The target is a protein containing a Phage-Barnase-EndoU-ColicinE5/D-RelE like nuclease 2 domain. Its sequence, which may cover only one domain, is: MELEEPVLKILRKKYQPSSFIETHCNRYDMAFKTDKEGDAIVLVLGRKDDTGHIKGERFTRRLRQMANGRIVKEYWEHKGKAS

The site consists mostly of strands. It takes in target Ser18 to His24, the loop residue Gln16, a hydrophobic group formed by Ala31, Phe32, Val42 and Val44, and several residues between Lys48 and Arg58. The binder is a nanobody (VHH) that starts from this sequence: EVQLVESGGGLVQPGGSLRLSCAASGRTFSIAFMAWYRQAPGKGRELVAGIFYFDLTNYADSVKGRFTISRDNAKNTLYLQMNSLRPEDTAVYYCVAGLRGRGMIKVFNPADAPYWGQGTLVTVSS

In silico complex, binder last:
């Protein structure tokens, strides 16, 4: 499962560091956390129920070093269903 | 509108384990985030671990791999399992909670939590 561009655009924004963010995008509810630089690093994407639990899928931001050793590529790895 | 009561503190030897509990009451369905803070004598309060709803967690670097935060939805209870305790873990531990907000983008910073428990003392000493 790959993230759609509208979701990626939200995740690329800078947020308050070391925080939890809740928002939505089209038909999805999103909850994610930020690192100490304010970058999103873990996302739960799905539909929020009445208890605030998002039934959906978990993603983790990953960095891949390219073959030239200096270029870092960011991608979001699907980790399965959110608990 | 939310009350938080910590328990489980005490005296433990270095290398030991302790499990803290925080019972939440009142408008518990409104709770979006819970966390543990600690304050050592003469120091400021520091975030130990946080949990957003039921599955997003943060940990202070000093406790990663040793402490585990969890939440029991049915009991409205927050836990902190503390393993491999060290003397520098000695502190008063506070349970904190933040409520669900309104708006397009909701930001939950544990430092701004409006509800705090009374604290429970953990002493790690020989």
């Amino acid at each position: 499962m790959e993230l759609e561009e509208p979701v990626l655009k939200i995740l690329r924004k800078k947020y308050q560091p070391s925080s939890f963010i809740e928002t939505h995008c089209n038909r999805y509810d999103m909850a994610f956390k930020t690192d100490k630089e304010g970058d999103a690093i873990v996302l739960v994407l799905g539909r929020k129920d009445d208890t605030g639990h998002i039934k959906g899928e978990r993603f983790t931001r990953r960095l891949r070093q390219m073959a030239n050793g200096r270029i870092v590529k960011e991608y979001w790895e699907h980790k399965g269903k959110a608990s | 509108e939310v009350q938080l009561v910590e328990s489980g503190g005490g005296l433990v030897q270095p290398g030991g384990s302790l499990r803290l509990s925080c019972a939440a009451s009142g408008r518990t369905f409104s709770i979006a985030f819970m966390a543990w803070y600690r304050q050592a004598p003469g120091k400021g309060r520091e975030l130990v671990a946080g949990i957003f709803y039921f599955d997003l967690t943060n940990y202070a670097d000093s406790v990663k791999g040793r402490f585990t935060i969890s939440r029991d939805n049915a009991k409205n209870t927050l836990y902190l399992q503390m393993n491999s305790l060290r003397p520098e873990d000695t502190a008063v531990y506070y349970c904190v909670a933040g409520l669900r907000g309104r708006g397009m983008i909701k930001v939950f910073n544990p430092a701004d939590a409006p509800y705090w428990g009374q604290g429970t003392l953990v002493t790690v000493s020989s």

The binder's CDR3 loop pairs its backbone with target Phe20 and Glu22, while CDR2 lies against the hydrophobic group. All structures and binding outcomes described here come from a model, and none has been measured. Each trial makes one or two replacements in the template, meaning the best design so far, and is compared with it. Replacements are always in the binder.

The first trial makes p.Phe108Tyr in CDR3, where the phenylalanine rests against target Phe20 and shares a backbone hydrogen bond with it. The variant is predicted to bind much more tightly and becomes the template. Tyr108 keeps both interactions and adds a hydrogen bond to target Glu22. The likely advantage is that tyrosine offers the carboxylate a hydroxyl donor without giving up the aromatic ring.

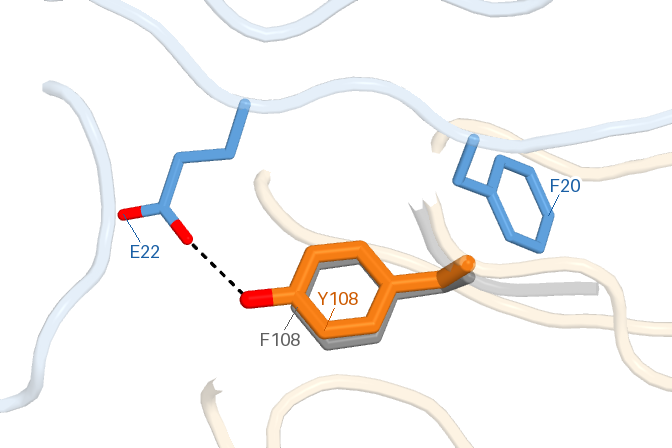
The p.Phe108Tyr replacement, with the old side chain in gray, the new in orange, and target Phe20 and Glu22 in blue. Throughout, dashed lines are the polar contacts of just the one model drawn; a bond that most other predictions lack is treated as absent in the text.

The second trial combines p.Ile105Pro and p.Tyr108Arg in CDR3. Ile105 lies against target Thr23, and Tyr108 engages target Phe20 and Glu22. The pair ranks far lower and is dropped. The model cannot place this binder with confidence, so there are no new contacts to interpret. Proline may distort the loop and arginine may be a poor substitute for the ring, but this trial cannot separate the two.

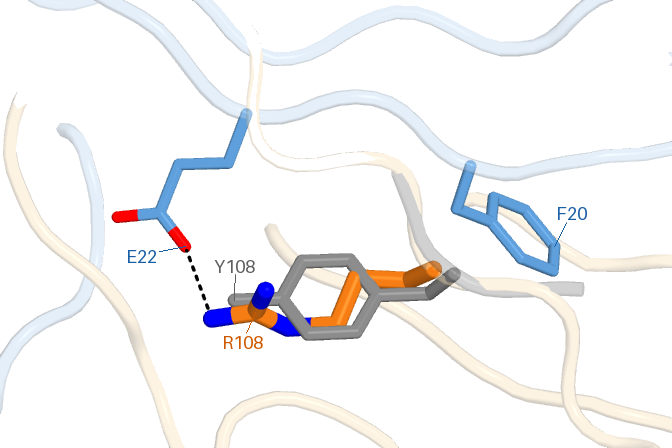
The p.Tyr108Arg replacement beside target Phe20 and Glu22.

In the third trial, p.Thr57Asn alters a CDR2 residue whose backbone hydrogen bonds to target Lys33. The ranking is essentially unchanged, and the template stays. Asn57 makes the same bond, while binder Tyr53 trades packing against target Glu22 for a hydrogen bond to the backbone of target Gly52. A contact made through the main chain probably depends little on which small polar side chain is attached.

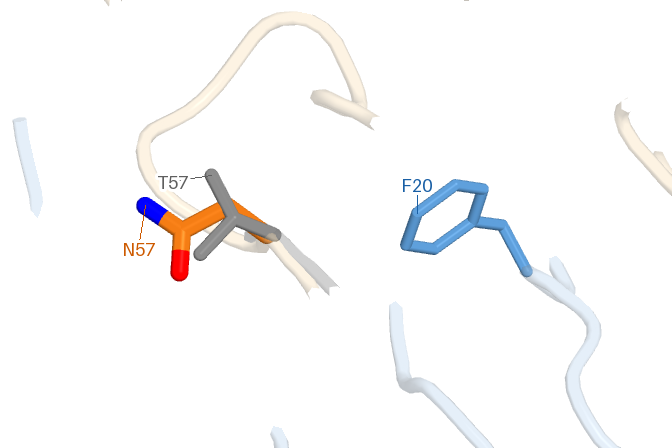
The p.Thr57Asn replacement, shown with target Phe20.

The fourth trial pairs p.Phe29Met in CDR1 with p.Ile51Pro in CDR2. Phe29 has no persistent contact with the target, and Ile51 only grazes target Phe20. The predicted effect is about neutral, and neither is kept. Met29 also stays out of the interface, whereas Pro51 settles against target Phe20. Among other shifts, binder Asp55 reaches target Arg58 and Ser83, and binder Phe52 leaves target Phe20 and Ala31, so gains and losses may cancel.

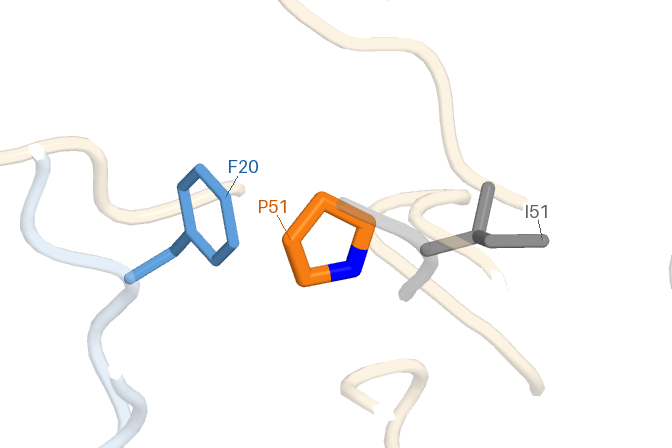
The p.Ile51Pro replacement next to target Phe20.

The fifth trial introduces p.Phe52Asn and p.Ile105Arg. Phe52, in CDR2, covers target Phe20, Ile21 and Ala31, and Ile105 touches target Thr23. The modelled interaction gets much weaker, so the template stands. Asn52 retains only target Phe20, Arg105 lies against target Tyr15 and near the positive charge of target Lys13, and binder Tyr108 loses its hydrogen bond to target Glu22. Reduced hydrophobic burial and charge repulsion could both contribute.

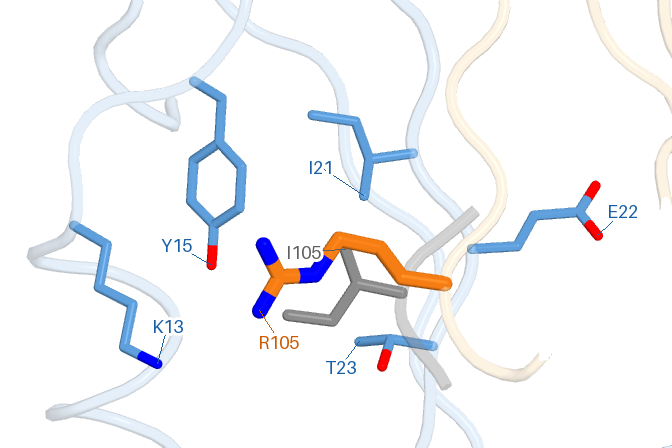
The p.Ile105Arg replacement with target Lys13, Tyr15 and Ile21 to Thr23.

The sixth trial makes p.Arg100Asn and p.Asn109His, both in CDR3. In the template, Arg100 forms a salt bridge with target Glu22, although it also sits near the like charge of target Lys48, and Asn109 leans on target Gln16. The variant is less likely to bind, by the model, and is set aside. Asn100 scarcely reaches the glutamate, while His109 preserves the glutamine contact. The lost salt bridge is a plausible cost, but the histidine may share responsibility.

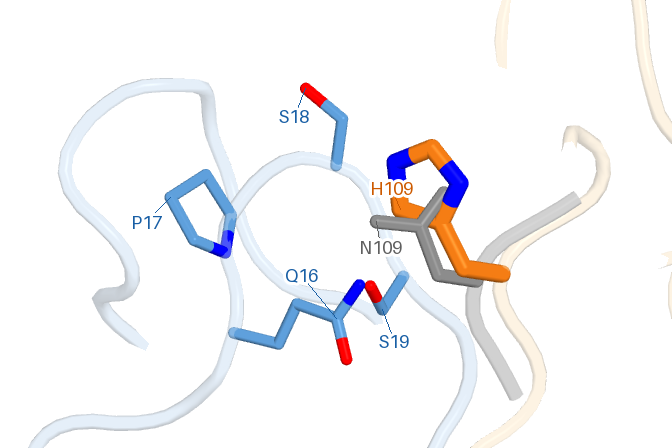
The p.Asn109His replacement alongside target Gln16 to Ser19.

In the seventh trial, p.Val107Leu changes a CDR3 residue that fits against target Gln16 and Ile21. The predicted effect is strongly negative, and valine is retained. Leu107 touches both residues and also target Ser19, so the contacts alone do not explain the result. One possibility is that compact, beta-branched valine better supports the extended backbone between binder residues 106 and 108, which both pair with the target strand.

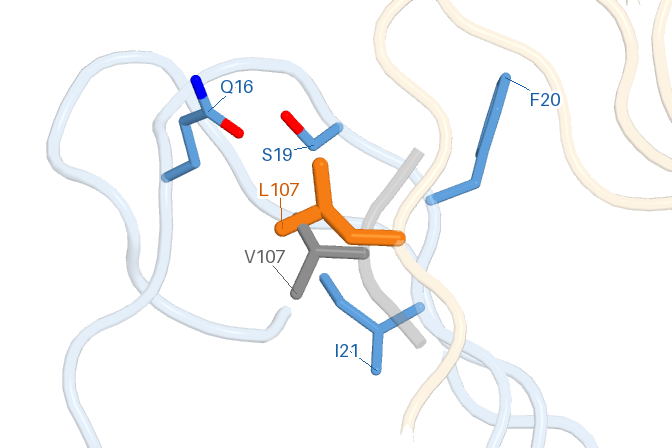
The p.Val107Leu replacement among target Gln16, Ser19, Phe20 and Ile21.

The eighth trial tests p.Asn109Tyr alone, at the CDR3 asparagine that rests on target Gln16. This variant ranks lower and is not carried forward. Tyr109 still meets the glutamine, and no lost contact accounts for the decline. Since the histidine variant also ranks lower, albeit with a second replacement, the position may accommodate a small amide more easily than a ring.

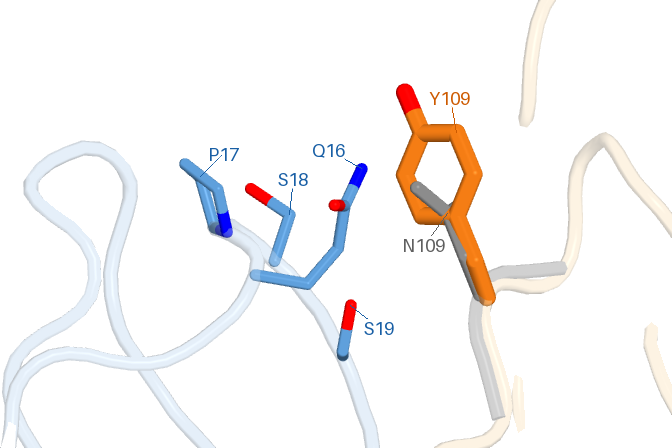
The p.Asn109Tyr replacement alongside target Gln16 to Ser19.

The ninth trial makes p.Lys106Thr in CDR3. Lys106 pairs its backbone with target Glu22 and also packs against that residue. The design is predicted to bind more weakly, and lysine stays. Thr106 holds the backbone bond but loses the packing. Lysine's length, and perhaps its positive charge near the carboxylate, seems to supply something that the short, neutral threonine cannot.

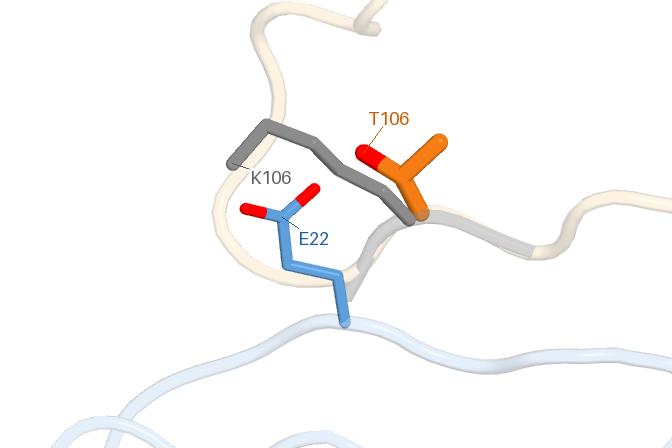
The p.Lys106Thr replacement opposite target Glu22.

The tenth trial combines p.Asp55Ile and p.Thr57Phe in CDR2. Asp55 has no stable target contact in this template, and Thr57 bonds through its backbone to target Lys33. The modelled interaction gets stronger, and both replacements enter the template. Ile55 packs against target Val44 and makes a backbone hydrogen bond to target Arg58. Phe57 keeps the existing bond, and binder Tyr53 loses its packing against target Glu22. The contacts suggest that isoleucine extends coverage of the hydrophobic group, although neither replacement is tested alone.

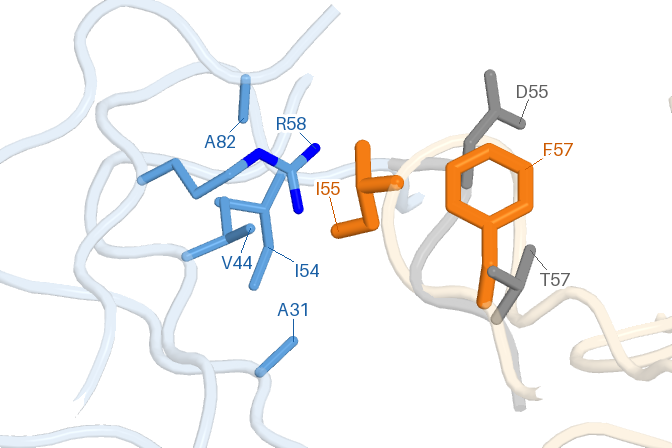
The p.Asp55Ile and p.Thr57Phe replacements with target Ala31, Val44, Ile54, Arg58 and Ala82.

In the eleventh trial, p.Tyr53Asn replaces a CDR2 ring that now lies against target His53. The variant ranks about level with the template and is not adopted. Asn53 meets target Ala31 and Ile54 and bonds to the latter's backbone, while binder Arg100 gains a salt bridge with target Glu22. However, the hydrogen bonds from binder Ile55 to target Arg58 and from binder Tyr108 to target Glu22 disappear. The interface appears to exchange one set of contacts for another of similar worth.

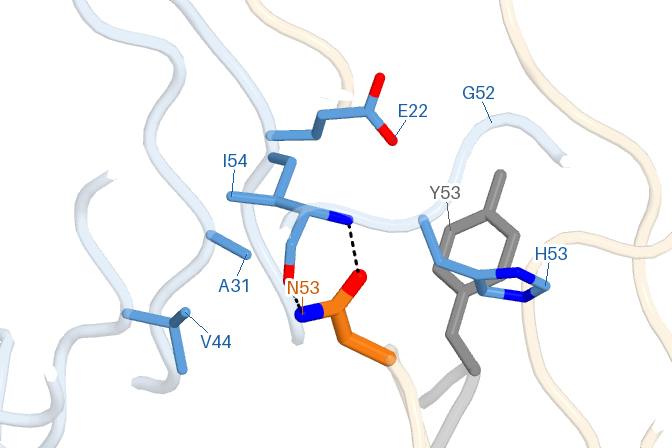
The p.Tyr53Asn replacement with target Glu22, Ala31, Val44 and Gly52 to Ile54.

The twelfth trial makes p.Ile105Val at a CDR3 position that, in this template, only brushes target Ile21, Glu22 and Thr23. Predicted binding hardly changes, and isoleucine remains. Val105 makes the same glancing contacts, which suggests that the extra carbon of isoleucine contributes little.

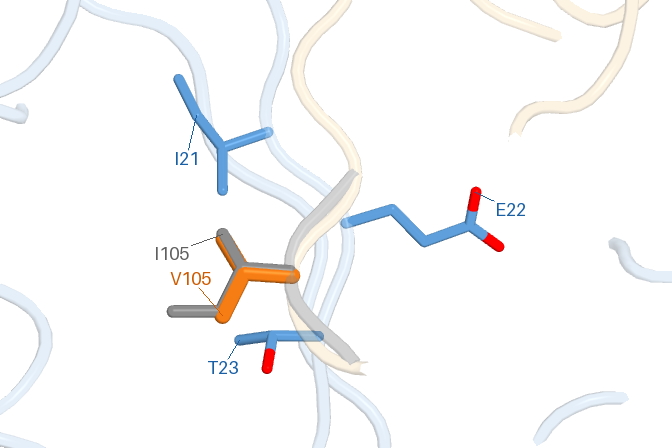
The p.Ile105Val replacement near target Ile21, Glu22 and Thr23.

The thirteenth trial applies p.Tyr108Arg by itself, replacing the ring that lies on target Phe20 and hydrogen bonds to target Glu22. By the model, this variant is far less likely to bind, and it is discarded. As in the second trial, no reliable placement emerges, so arginine can have this effect without Pro105. A charge complementary to the glutamate apparently cannot stand in for aromatic packing.

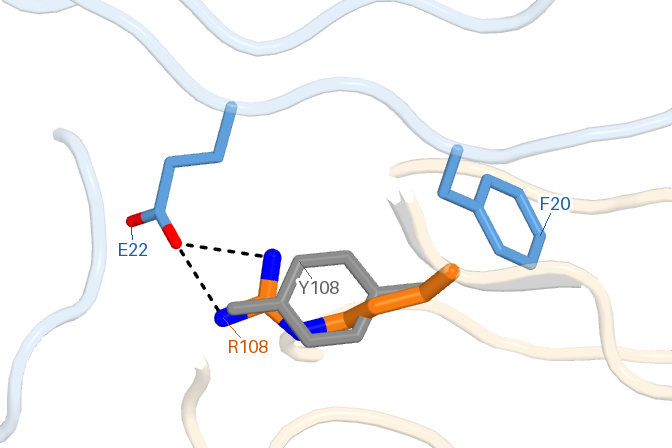
The p.Tyr108Arg replacement, shown with target Phe20 and Glu22.

The fourteenth trial makes p.Leu56Ile in CDR2, where leucine nestles among target Phe20, Ala31, Phe32, Val42 and Val44. The design is predicted to bind much more weakly, and leucine is kept. Ile56 has no lasting target contact. Binder Ile55 and Phe57 lose their backbone bonds to the target and binder Asn58 leaves target Phe20, although binder Phe52 and Tyr53 gain some contacts. Because the two side chains are isomers, shape is the likely cause: branching next to the backbone may keep this stretch from seating.

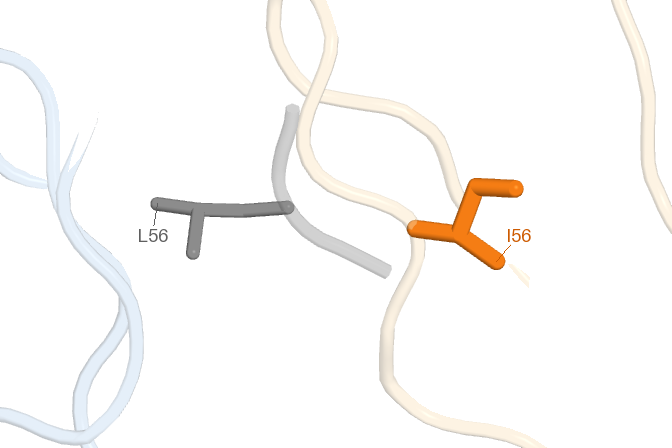
The p.Leu56Ile replacement, with the old binder laid onto the new pose and no target residue near enough to draw.

The fifteenth trial joins p.Phe52Trp to p.Met104Gln. Phe52 here contacts target Phe20, Glu22 and Ala31, and Met104, in CDR3, makes a backbone hydrogen bond to target Thr23. The predicted effect is negative, leaving the template as it is. All these contacts persist, and Gln104 adds packing against target His24, so they offer no clear explanation. The larger indole may fit less well, or the polar glutamine may suit its surroundings less than methionine does.

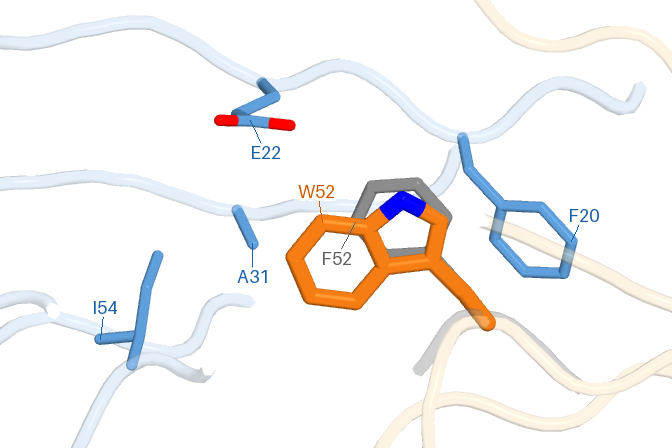
The p.Phe52Trp replacement among target Phe20, Glu22, Ala31 and Ile54.

In the sixteenth trial, p.Phe54Asn replaces a CDR2 ring that leans on target His53. The variant ranks higher and becomes the template. Asn54 makes no consistent contact with the target, so no new interaction explains the gain. A small polar residue may be better suited to a position that is perhaps partly exposed, or asparagine may favor the local turn of the loop.

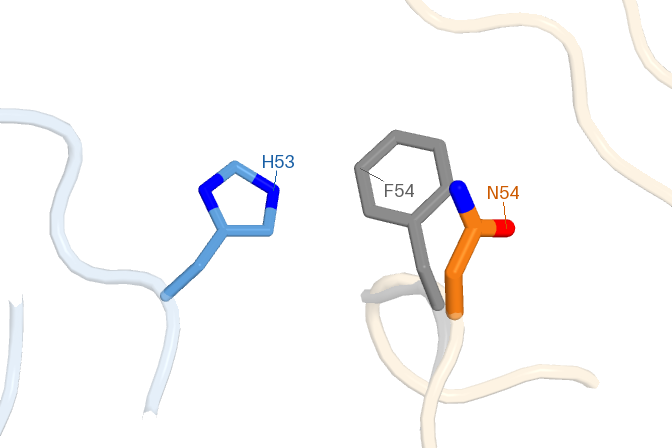
The p.Phe54Asn replacement, shown with target His53.

The seventeenth trial combines p.Tyr53Asn and p.Ile55Gly. Tyr53 rests on target His53, while Ile55 packs against target Val44 and bonds to target Arg58. The modelled interaction gets weaker, and neither is retained. Asn53 and Gly55 only skim target His53 and Arg58, respectively. Binder Asn54 gains a bond to the backbone of target Ile54, but binder Phe33 loses target Phe20. Since p.Tyr53Asn alone is neutral on an earlier template, glycine's lost packing and added flexibility are the likelier cause, though the changed background leaves doubt.

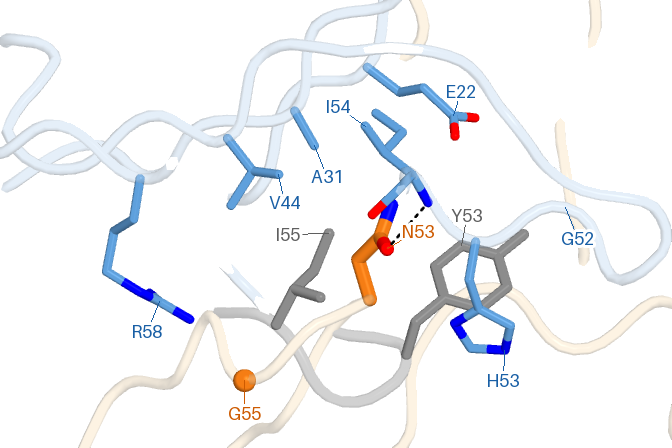
The p.Ile55Gly and p.Tyr53Asn replacements with target residues including Val44, His53, Ile54 and Arg58.

The eighteenth trial makes p.Met104Ser and p.Val107Leu in CDR3. Met104 bonds through its backbone to target Thr23, and Val107 sits against target Gln16 and Ile21. The pair ranks lower and is not kept. Ser104 and Leu107 reproduce those contacts, leaving the decline without a visible cause. It agrees with the seventh trial in suggesting a preference for valine, although the drop is smaller and serine's own effect is not isolated.

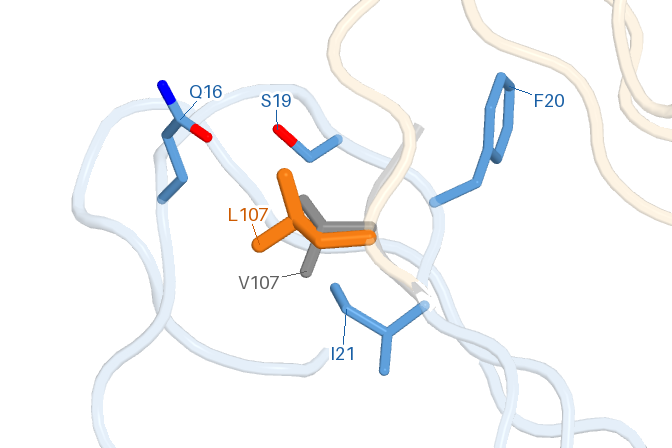
The p.Val107Leu replacement, shown with target Gln16 and Ser19 to Ile21.

The best design overall is the template from the sixteenth trial, which carries p.Phe54Asn, p.Asp55Ile, p.Thr57Phe and p.Phe108Tyr. It ranks far higher than the starting design, and its interface is predicted with confidence. Its sequence is: EVQLVESGGGLVQPGGSLRLSCAASGRTFSIAFMAWYRQAPGKGRELVAGIFYNILFNYADSVKGRFTISRDNAKNTLYLQMNSLRPEDTAVYYCVAGLRGRGMIKVYNPADAPYWGQGTLVTVSS

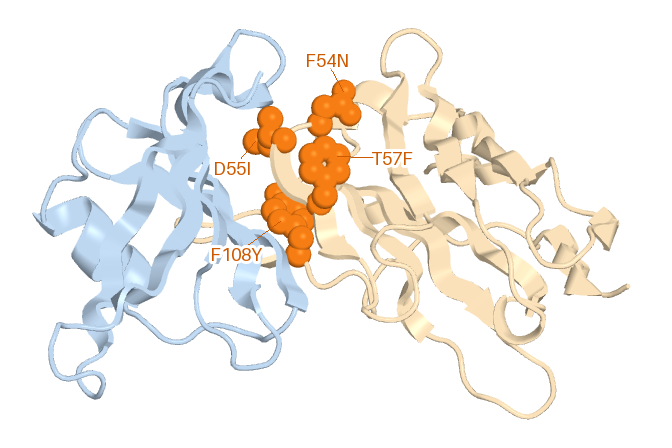
The whole final complex, with the target in pale blue, the binder in pale orange, and side chains that differ from the start as orange spheres.

Against this target, the predictions favor a CDR3 that pairs its backbone with the strand from target Phe20 to Thr23 and supports that pairing with well-matched side chains. Binder position 108 does best with tyrosine, whose ring meets target Phe20 and whose hydroxyl can reach target Glu22. Beside it, the preferred binder residues are a compact valine at 107, a long lysine at 106 and a small asparagine at 109. The case for keeping binder Arg100 and Met104 rests only on paired replacements.

In CDR2, the predictions favor close hydrophobic packing, above all by leucine at 56 and, on evidence from paired replacements, by phenylalanine at 52 and isoleucine at 55. Binder position 54 does better with a small polar residue than with phenylalanine, while 53, 57 and 105 tolerate some variation. The replacements most clearly to avoid are arginine at 108, isoleucine at 56 and leucine at 107. The last two look conservative, yet their large predicted costs suggest that this surface selects for side-chain shape as well as hydrophobicity.